Student: The target is gamma-butyrobetaine hydroxylase-like N-terminal domain-containing protein: MSEPMPTLTRLERRQVDLHLTYDDGSEFTVSYDDLRHACPCAKCAPSRNDDETSKSLRRQVEALPPTKPTVRTVGNYALTFDWEDAGCSSGIYRFERLWALANRQDPDGGKPYVHGAW

The starting minibinder is: MSEDDIDYLSTLYEIAVAHGVEREAAREFIRKIIKKYGGLSEEAKEKIHKKAKKMIKEAKKRRAENN

Predicted starting complex, target first:
């Protein structure tokens, strides 16, 4: 049986990345470029279905000015990040998605975007 | 209290609420920190984080029992 995902208990907004601390003491970083590239919203997600558009999305994200995002709670299961003018702020990042990003794993779990299945 | 300290507390609040800590309890926790500390040393942040972990653990236990 797989172990339950550890609980995110501390998040620090750094200059170019998030520093994440989990309740088991583990610590990870997620760059803002990776975070923004992984935005799960309906506008961003389809771009990751194809390697060429995914690379184009990454270039767009990397061209954005550095901005620390405002972090906000969504229900009891997710966070959003408000980038103002420096990125897409529509994405809802479930804790499982943040865990995947922290561990350098595919945030989509190998699944292509299907409309309405966010 | 510095801008960076306020930012730390803001994300601490949001993370706690995201795990089911009641908003009123989270606000009171943050209020007590602001009243107690003029600035947040790394030692203070570690103590605060330990208390936040306890609140989160209790909130998640309560949610699991109600589901």
């Amino acid at each position: 049986m797989s172990e339950p995902m550890p609980t995110l208990t501390r998040l620090e907004r750094r200059q170019v990345d998030l520093h994440l601390t989990y309740d088991d003491g583990s610590e990870f970083t997620v760059s803002y470029d990776d975070l923004r590239h992984a935005c799960p919203c309906a506008k961003c997600a389809p771009s990751r279905n194809d390697d060429e558009t995914s690379k184009s999305l990454r270039r767009q994200v990397e061209a954005l000015p550095p901005t620390k995002p405002t972090v906000r709670t969504v229900g009891n299961y997710a966070l959003t990040f408000d980038w103002e003018d420096a990125g897409c702020s529509s994405g809802i990042y479930r804790f499982e998605r943040l865990w995947a990003l922290a561990n350098r794993q595919d945030p989509d779990g190998g699944k292509p975007y299907v409309h309405g299945a966010w | 209290m510095s801008e960076d300290d306020i930012d730390y507390l803001s994300t601490l609040y949001e993370i706690a609420v995201a795990h089911g800590v009641e908003r009123e309890a989270a606000r009171e926790f943050i209020r007590k920190i602001i009243k107690k500390y003029g600035g947040l040393s790394e030692e203070a942040k570690e103590k605060i984080h330990k208390k936040a972990k306890k609140m989160i653990k209790e909130a998640k236990k309560r949610r699991a029992e109600n589901n």

Tutor: All structures and binding effects here are computed estimates, untested by experiment.

Student: Binder E46 only grazes target R10. If it changes to Y, does binding suffer?

Tutor: Yes, predicted binding drops. Y46 finds no steady partner, and binder E14 loses hydrogen bonds to target T73. An acid may suit the nearby arginine better. The starting design remains the template, our best design so far.

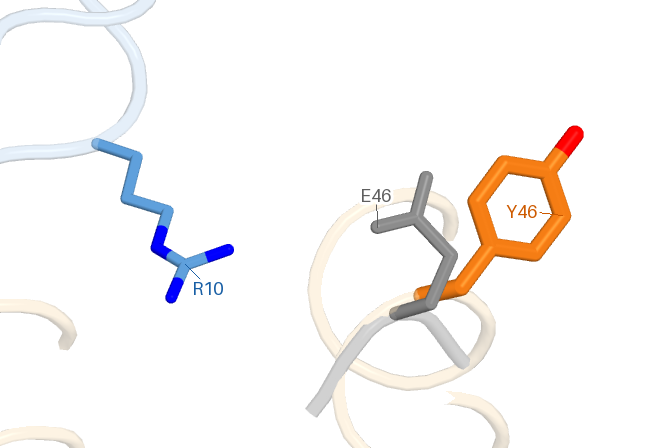
E to Y at position 46 near target R10, with the old side chain gray, the new orange and target residues blue. Only one of the repeated predictions is pictured each time, with dashes for its possible hydrogen bonds; only those that persist from model to model count as bonds in the text.

Student: Binder K53 rests against target T9. Does K to L at position 53 bind more poorly than the template, as my colleague thinks?

Tutor: Yes, the prediction agrees, so K53 stays. Leucine touches target T9 and D23, and that acidic neighbor may prefer lysine's positive charge.

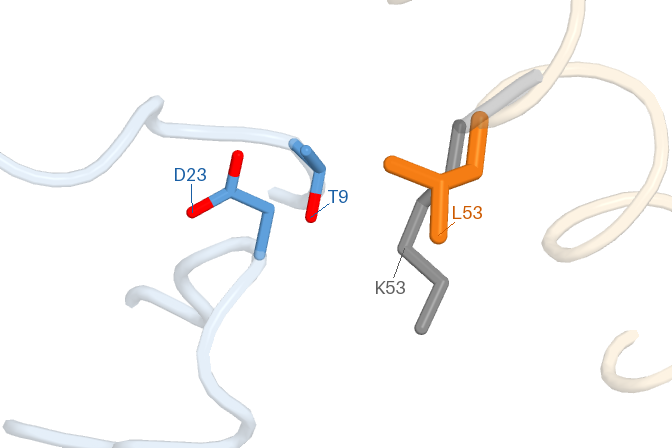
K to L at position 53, with target T9 and D23.

Student: Binder G20, in a loop, brushes target N76. Is G to A at position 20 beneficial?

Tutor: No, it is predicted to be very detrimental, leaving no reliable bound arrangement. The loop may need a backbone shape that glycine adopts more easily, so G20 stays.

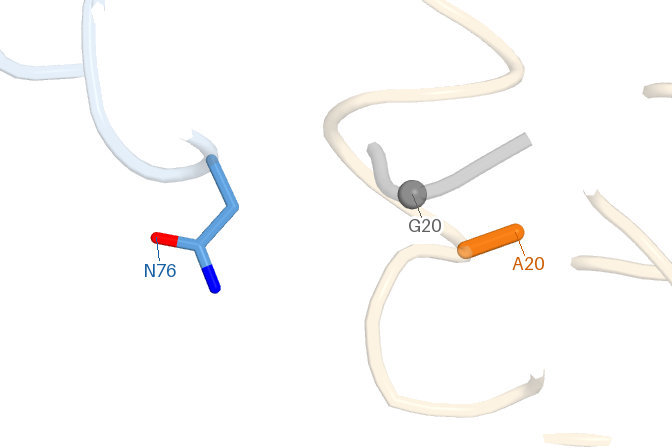
G to A at position 20, with target N76.

Student: One mutant combines E to I at position 14, I to Q at 15, V to H at 17 and H to I at 49. Binder E14 and V17 contact target T73, I15 meets target L8, T9, L11 and L79, and H49 hydrogen-bonds to target T9. What's the outcome?

Tutor: A large predicted reduction, with no dependable placement, so the template stands. Losing hydrogen bonds and putting an amide among leucines could both hurt, but these mutations cannot be judged separately.

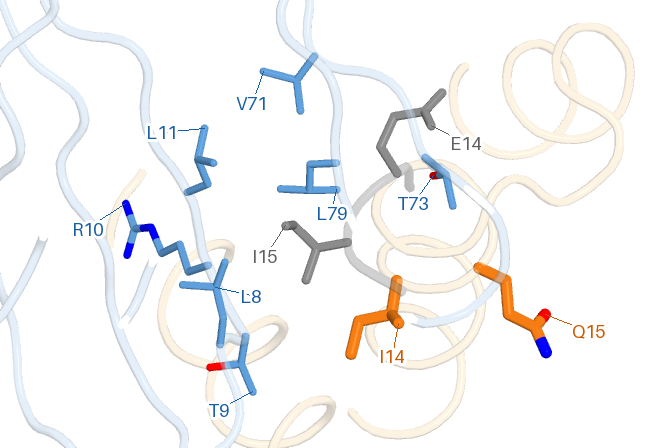
I to Q at position 15 and E to I at 14, overlaid on the template's pose, with target L8, L11, T73 and L79.

Student: Besides that hydrogen bond, binder H49 lies against target T9, R10 and T21. Should H to F at position 49 be avoided?

Tutor: Yes, modeled binding drops sharply, and the pose becomes uncertain. Phenylalanine offers a ring but cannot hydrogen-bond as histidine does, which may explain the loss.

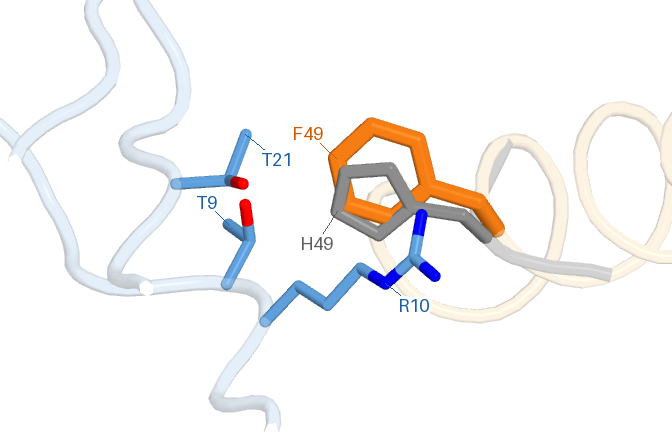
H to F at position 49, with target T9, R10 and T21.

Student: Binder A18, in helix 1, nestles against target T73 and F95. How does A to D at position 18 alter recognition?

Tutor: Predicted recognition worsens greatly, and no convincing complex emerges. Burying a larger, charged group beside phenylalanine is probably costly.

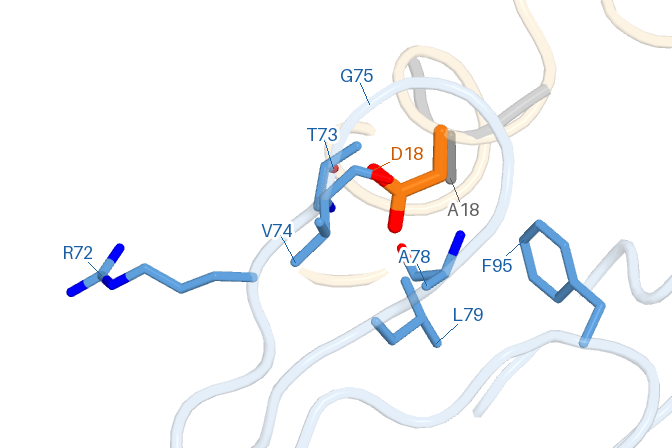
A to D at position 18, overlaid on the template's pose, with target T73, L79 and F95.

Student: Binder I56, in helix 3, leans on target T9. Would binding suffer with I to S at position 56?

Tutor: Yes, severely in the prediction, which cannot place the mutant reliably. Small, polar serine probably gives up nonpolar contact with the threonine.

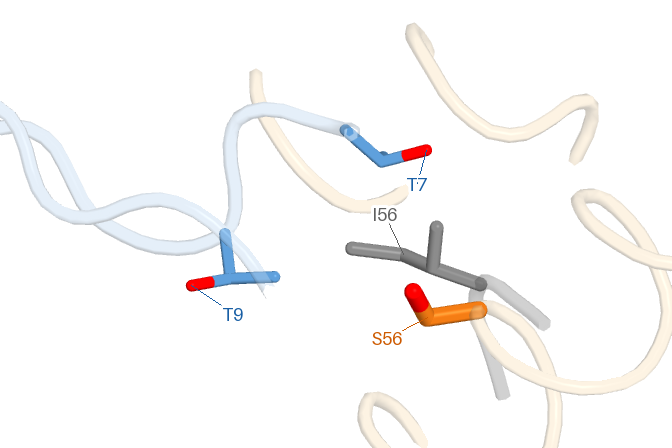
I to S at position 56, with target T7 and T9.

Student: My colleague expects I to L at position 56, at that same contact, to weaken binding. Is that so?

Tutor: Yes, predicted binding is far weaker, again without a trustworthy pose. Since leucine is also hydrophobic, isoleucine's particular branched shape seems to matter. I56 stays.

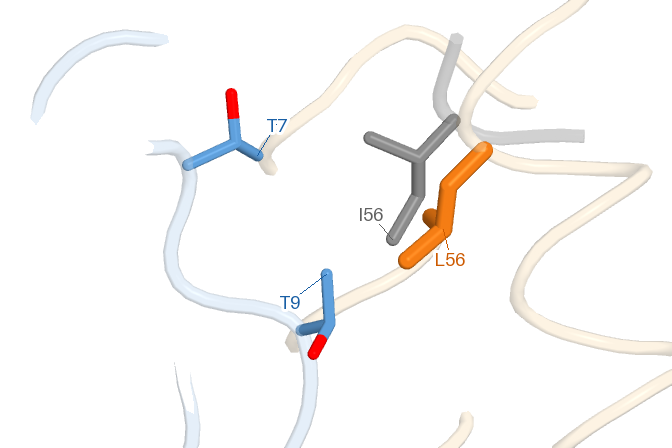
I to L at position 56, with target T7 and T9.

Student: Back beside target T73 and F95, can A to I at position 18 be considered beneficial?

Tutor: No, it is predicted to be detrimental. Isoleucine additionally reaches target G75 and N76, but binder E14 loses contact with target R72 and a backbone hydrogen bond to T73. The bulk may displace the helix, so A18 stays.

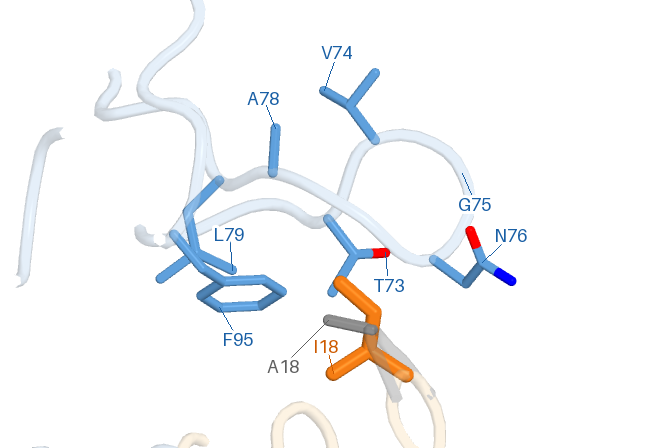
A to I at position 18, with target T73, G75, N76 and F95.

Student: Consider E to N at position 14, V to I at 17, E to H at 42 and I to F at 56. Binder E14 and V17 meet target T73, E42 skims target R10, and I56 touches target T9. What happens to binding?

Tutor: It falls steeply in the prediction, with no clear docking position, so none is kept. Shortening residue 14 or reshaping residue 56 could contribute, but neither is isolated here.

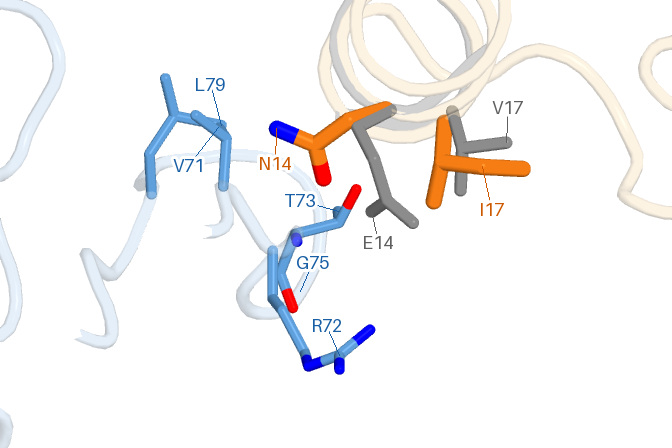
E to N at position 14 and V to I at 17, overlaid on the template's pose, with target V71, R72 and T73.

Student: Binder I15 sits among target L8, T9, L11 and L79. Should I to V at position 15 be avoided?

Tutor: No, it boosts predicted binding, and this mutant becomes the template. Valine retains only target L8 and T9, but binder A18 and R63 gain hydrogen bonds to the backbones of target Y77 and N76, respectively. A smaller hydrophobic side chain may let the helix settle closer.

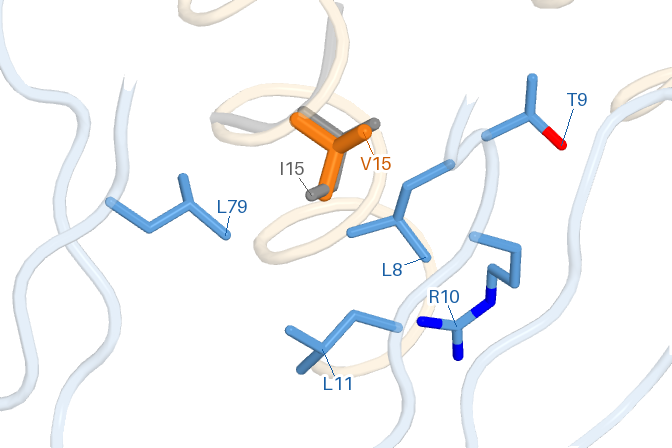
I to V at position 15, with target L8, T9, L11 and L79.

Student: Take S to D at position 10, T to S at 11, E to Q at 14 and K to E at 32. Binder S10 and K32 lack steady target contacts, while T11 hydrogen-bonds to target L11's backbone and E14 to target T73. How does recognition change?

Tutor: Modeled recognition improves, and all four enter the template. Q14 preserves the hydrogen bonds, S11 touches target L11 without its bond, D10 grazes target V71, and E32 has no steady partner. Binder Y8 gains a hydrogen bond to target R10, which binder L12 now touches. Helix 1 may sit better, though no single mutation can take credit.

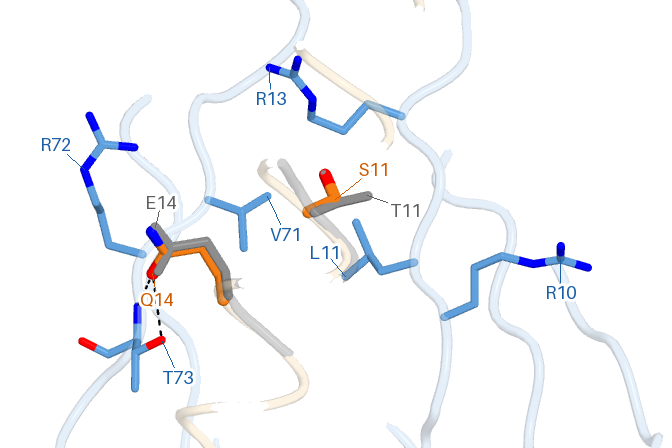
E to Q at position 14 and T to S at 11, with target L11, V71, R72 and T73.

Student: Binder H19 contacts target T7 and F95 and hydrogen-bonds to target L8's backbone. Would H to Q at position 19 hurt?

Tutor: No, predicted binding actually improves, making this the template. Glutamine keeps the same interactions, while binder K60 loses a hydrogen bond to target T7, so the contacts don't explain the gain.

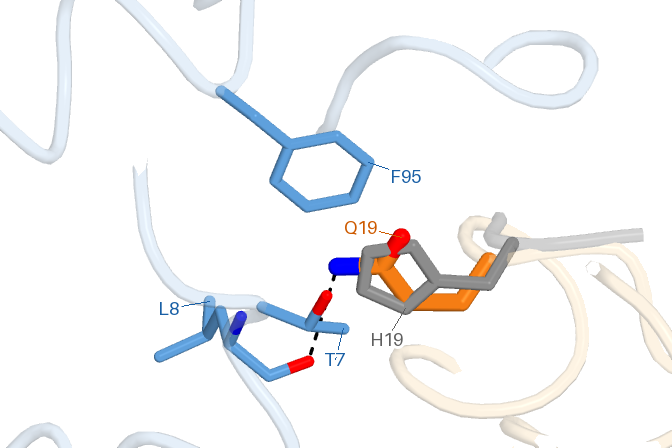
H to Q at position 19, with target T7, L8 and F95.

Student: Binder E46 now forms a salt bridge with target R10. My colleague suspects E to K at position 46 weakens binding. Your opinion?

Tutor: The prediction agrees, by a large margin. Lysine has no steady target contact, and binder Y8 loses touch with target E12. As with tyrosine here, removing the acid probably costs attraction, and lysine may add repulsion. E46 stays.

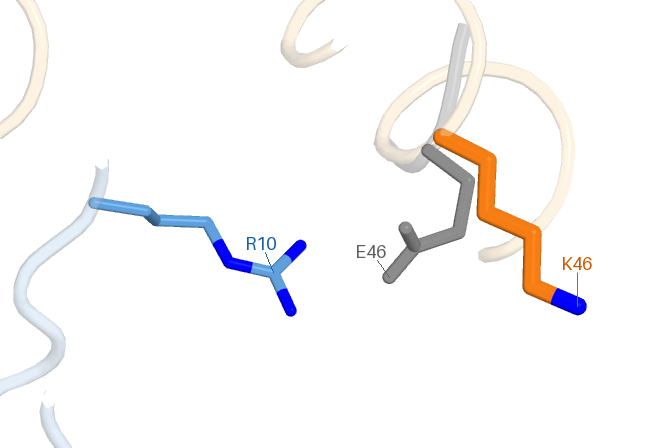
E to K at position 46, with target R10.

Student: Binder A18 touches target T73 and F95 and shares a backbone hydrogen bond with target Y77. Is A to G at position 18 helpful?

Tutor: No, it is about neutral in the prediction, so A18 stays. Glycine trades those contacts for a backbone hydrogen bond to target T73, while binder Q14 loses bonds there. The changes may offset each other.

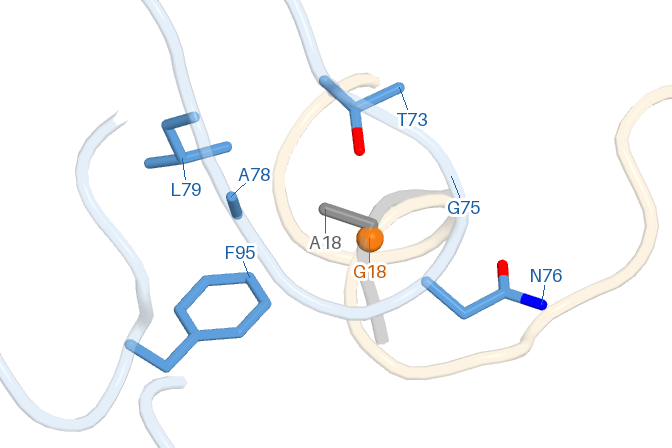
A to G at position 18, with target T73 and F95.

Student: Binder K60 rests on target T7. What's the outcome of K to M at position 60?

Tutor: No meaningful shift is predicted, and the template stands. Methionine makes the same contact, suggesting that the charge matters little.

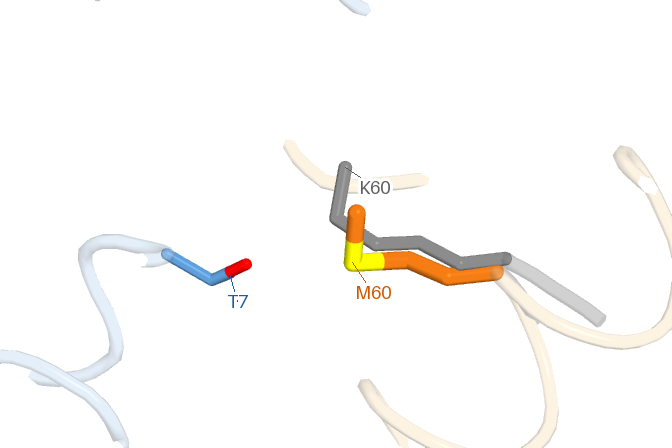
K to M at position 60, with target T7.

Student: Binder R63 now only brushes target N76. Should R to L at position 63 be avoided?

Tutor: Not necessarily; predicted binding is comparable, though R63 stays. Leucine's contact is just as marginal, so this position probably contributes little.

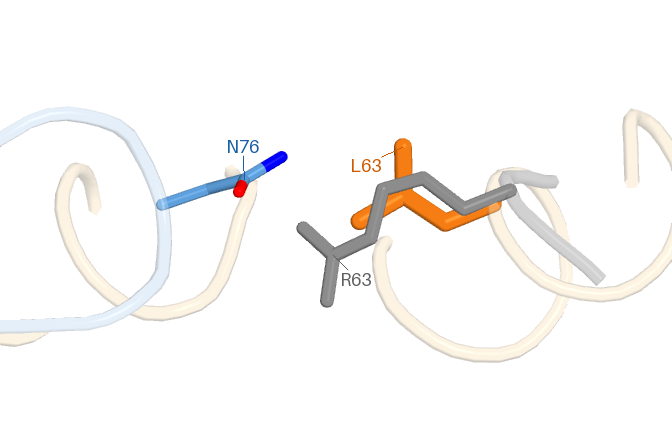
R to L at position 63, with target N76.

Student: Which design is best overall?

Tutor: The template carrying D10, S11, Q14, V15, Q19 and E32, predicted to bind far better than the start: MSEDDIDYLDSLYQVAVAQGVEREAAREFIREIIKKYGGLSEEAKEKIHKKAKKMIKEAKKRRAENN

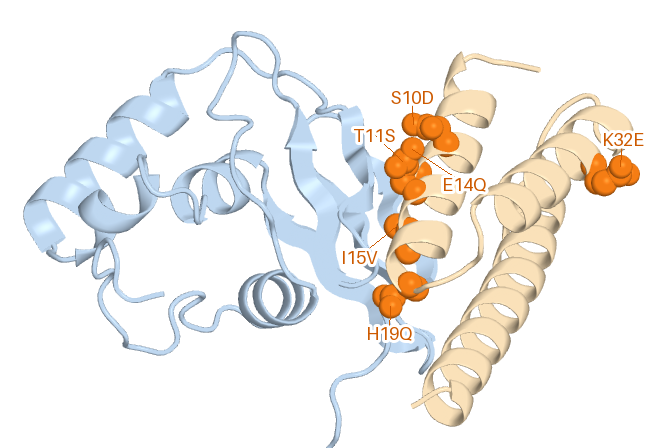
The final complex, with the target pale blue, the binder pale orange and side chains differing from the start as orange spheres.

Student: What does this target want from a binder?

Tutor: Along helix 1, the predictions favor a hydrogen-bonding side chain at 14 for target T73, compact hydrophobic valine at 15 for target L8 and T9, a tiny residue at 18, and glutamine at 19 for target L8's backbone. In the final model, binder acids D7 and D10 pair with target R13, and binder Y8 engages target R10.

Along helix 3, they favor an acid at 46 for target R10, with histidine at 49, lysine at 53 and isoleucine at 56 around target T9. Positions 60 and 63 appear more tolerant. They disfavor bulk or negative charge at 18, alanine for the loop glycine at 20, and the assumption that a similar side chain will do at 49 or 56.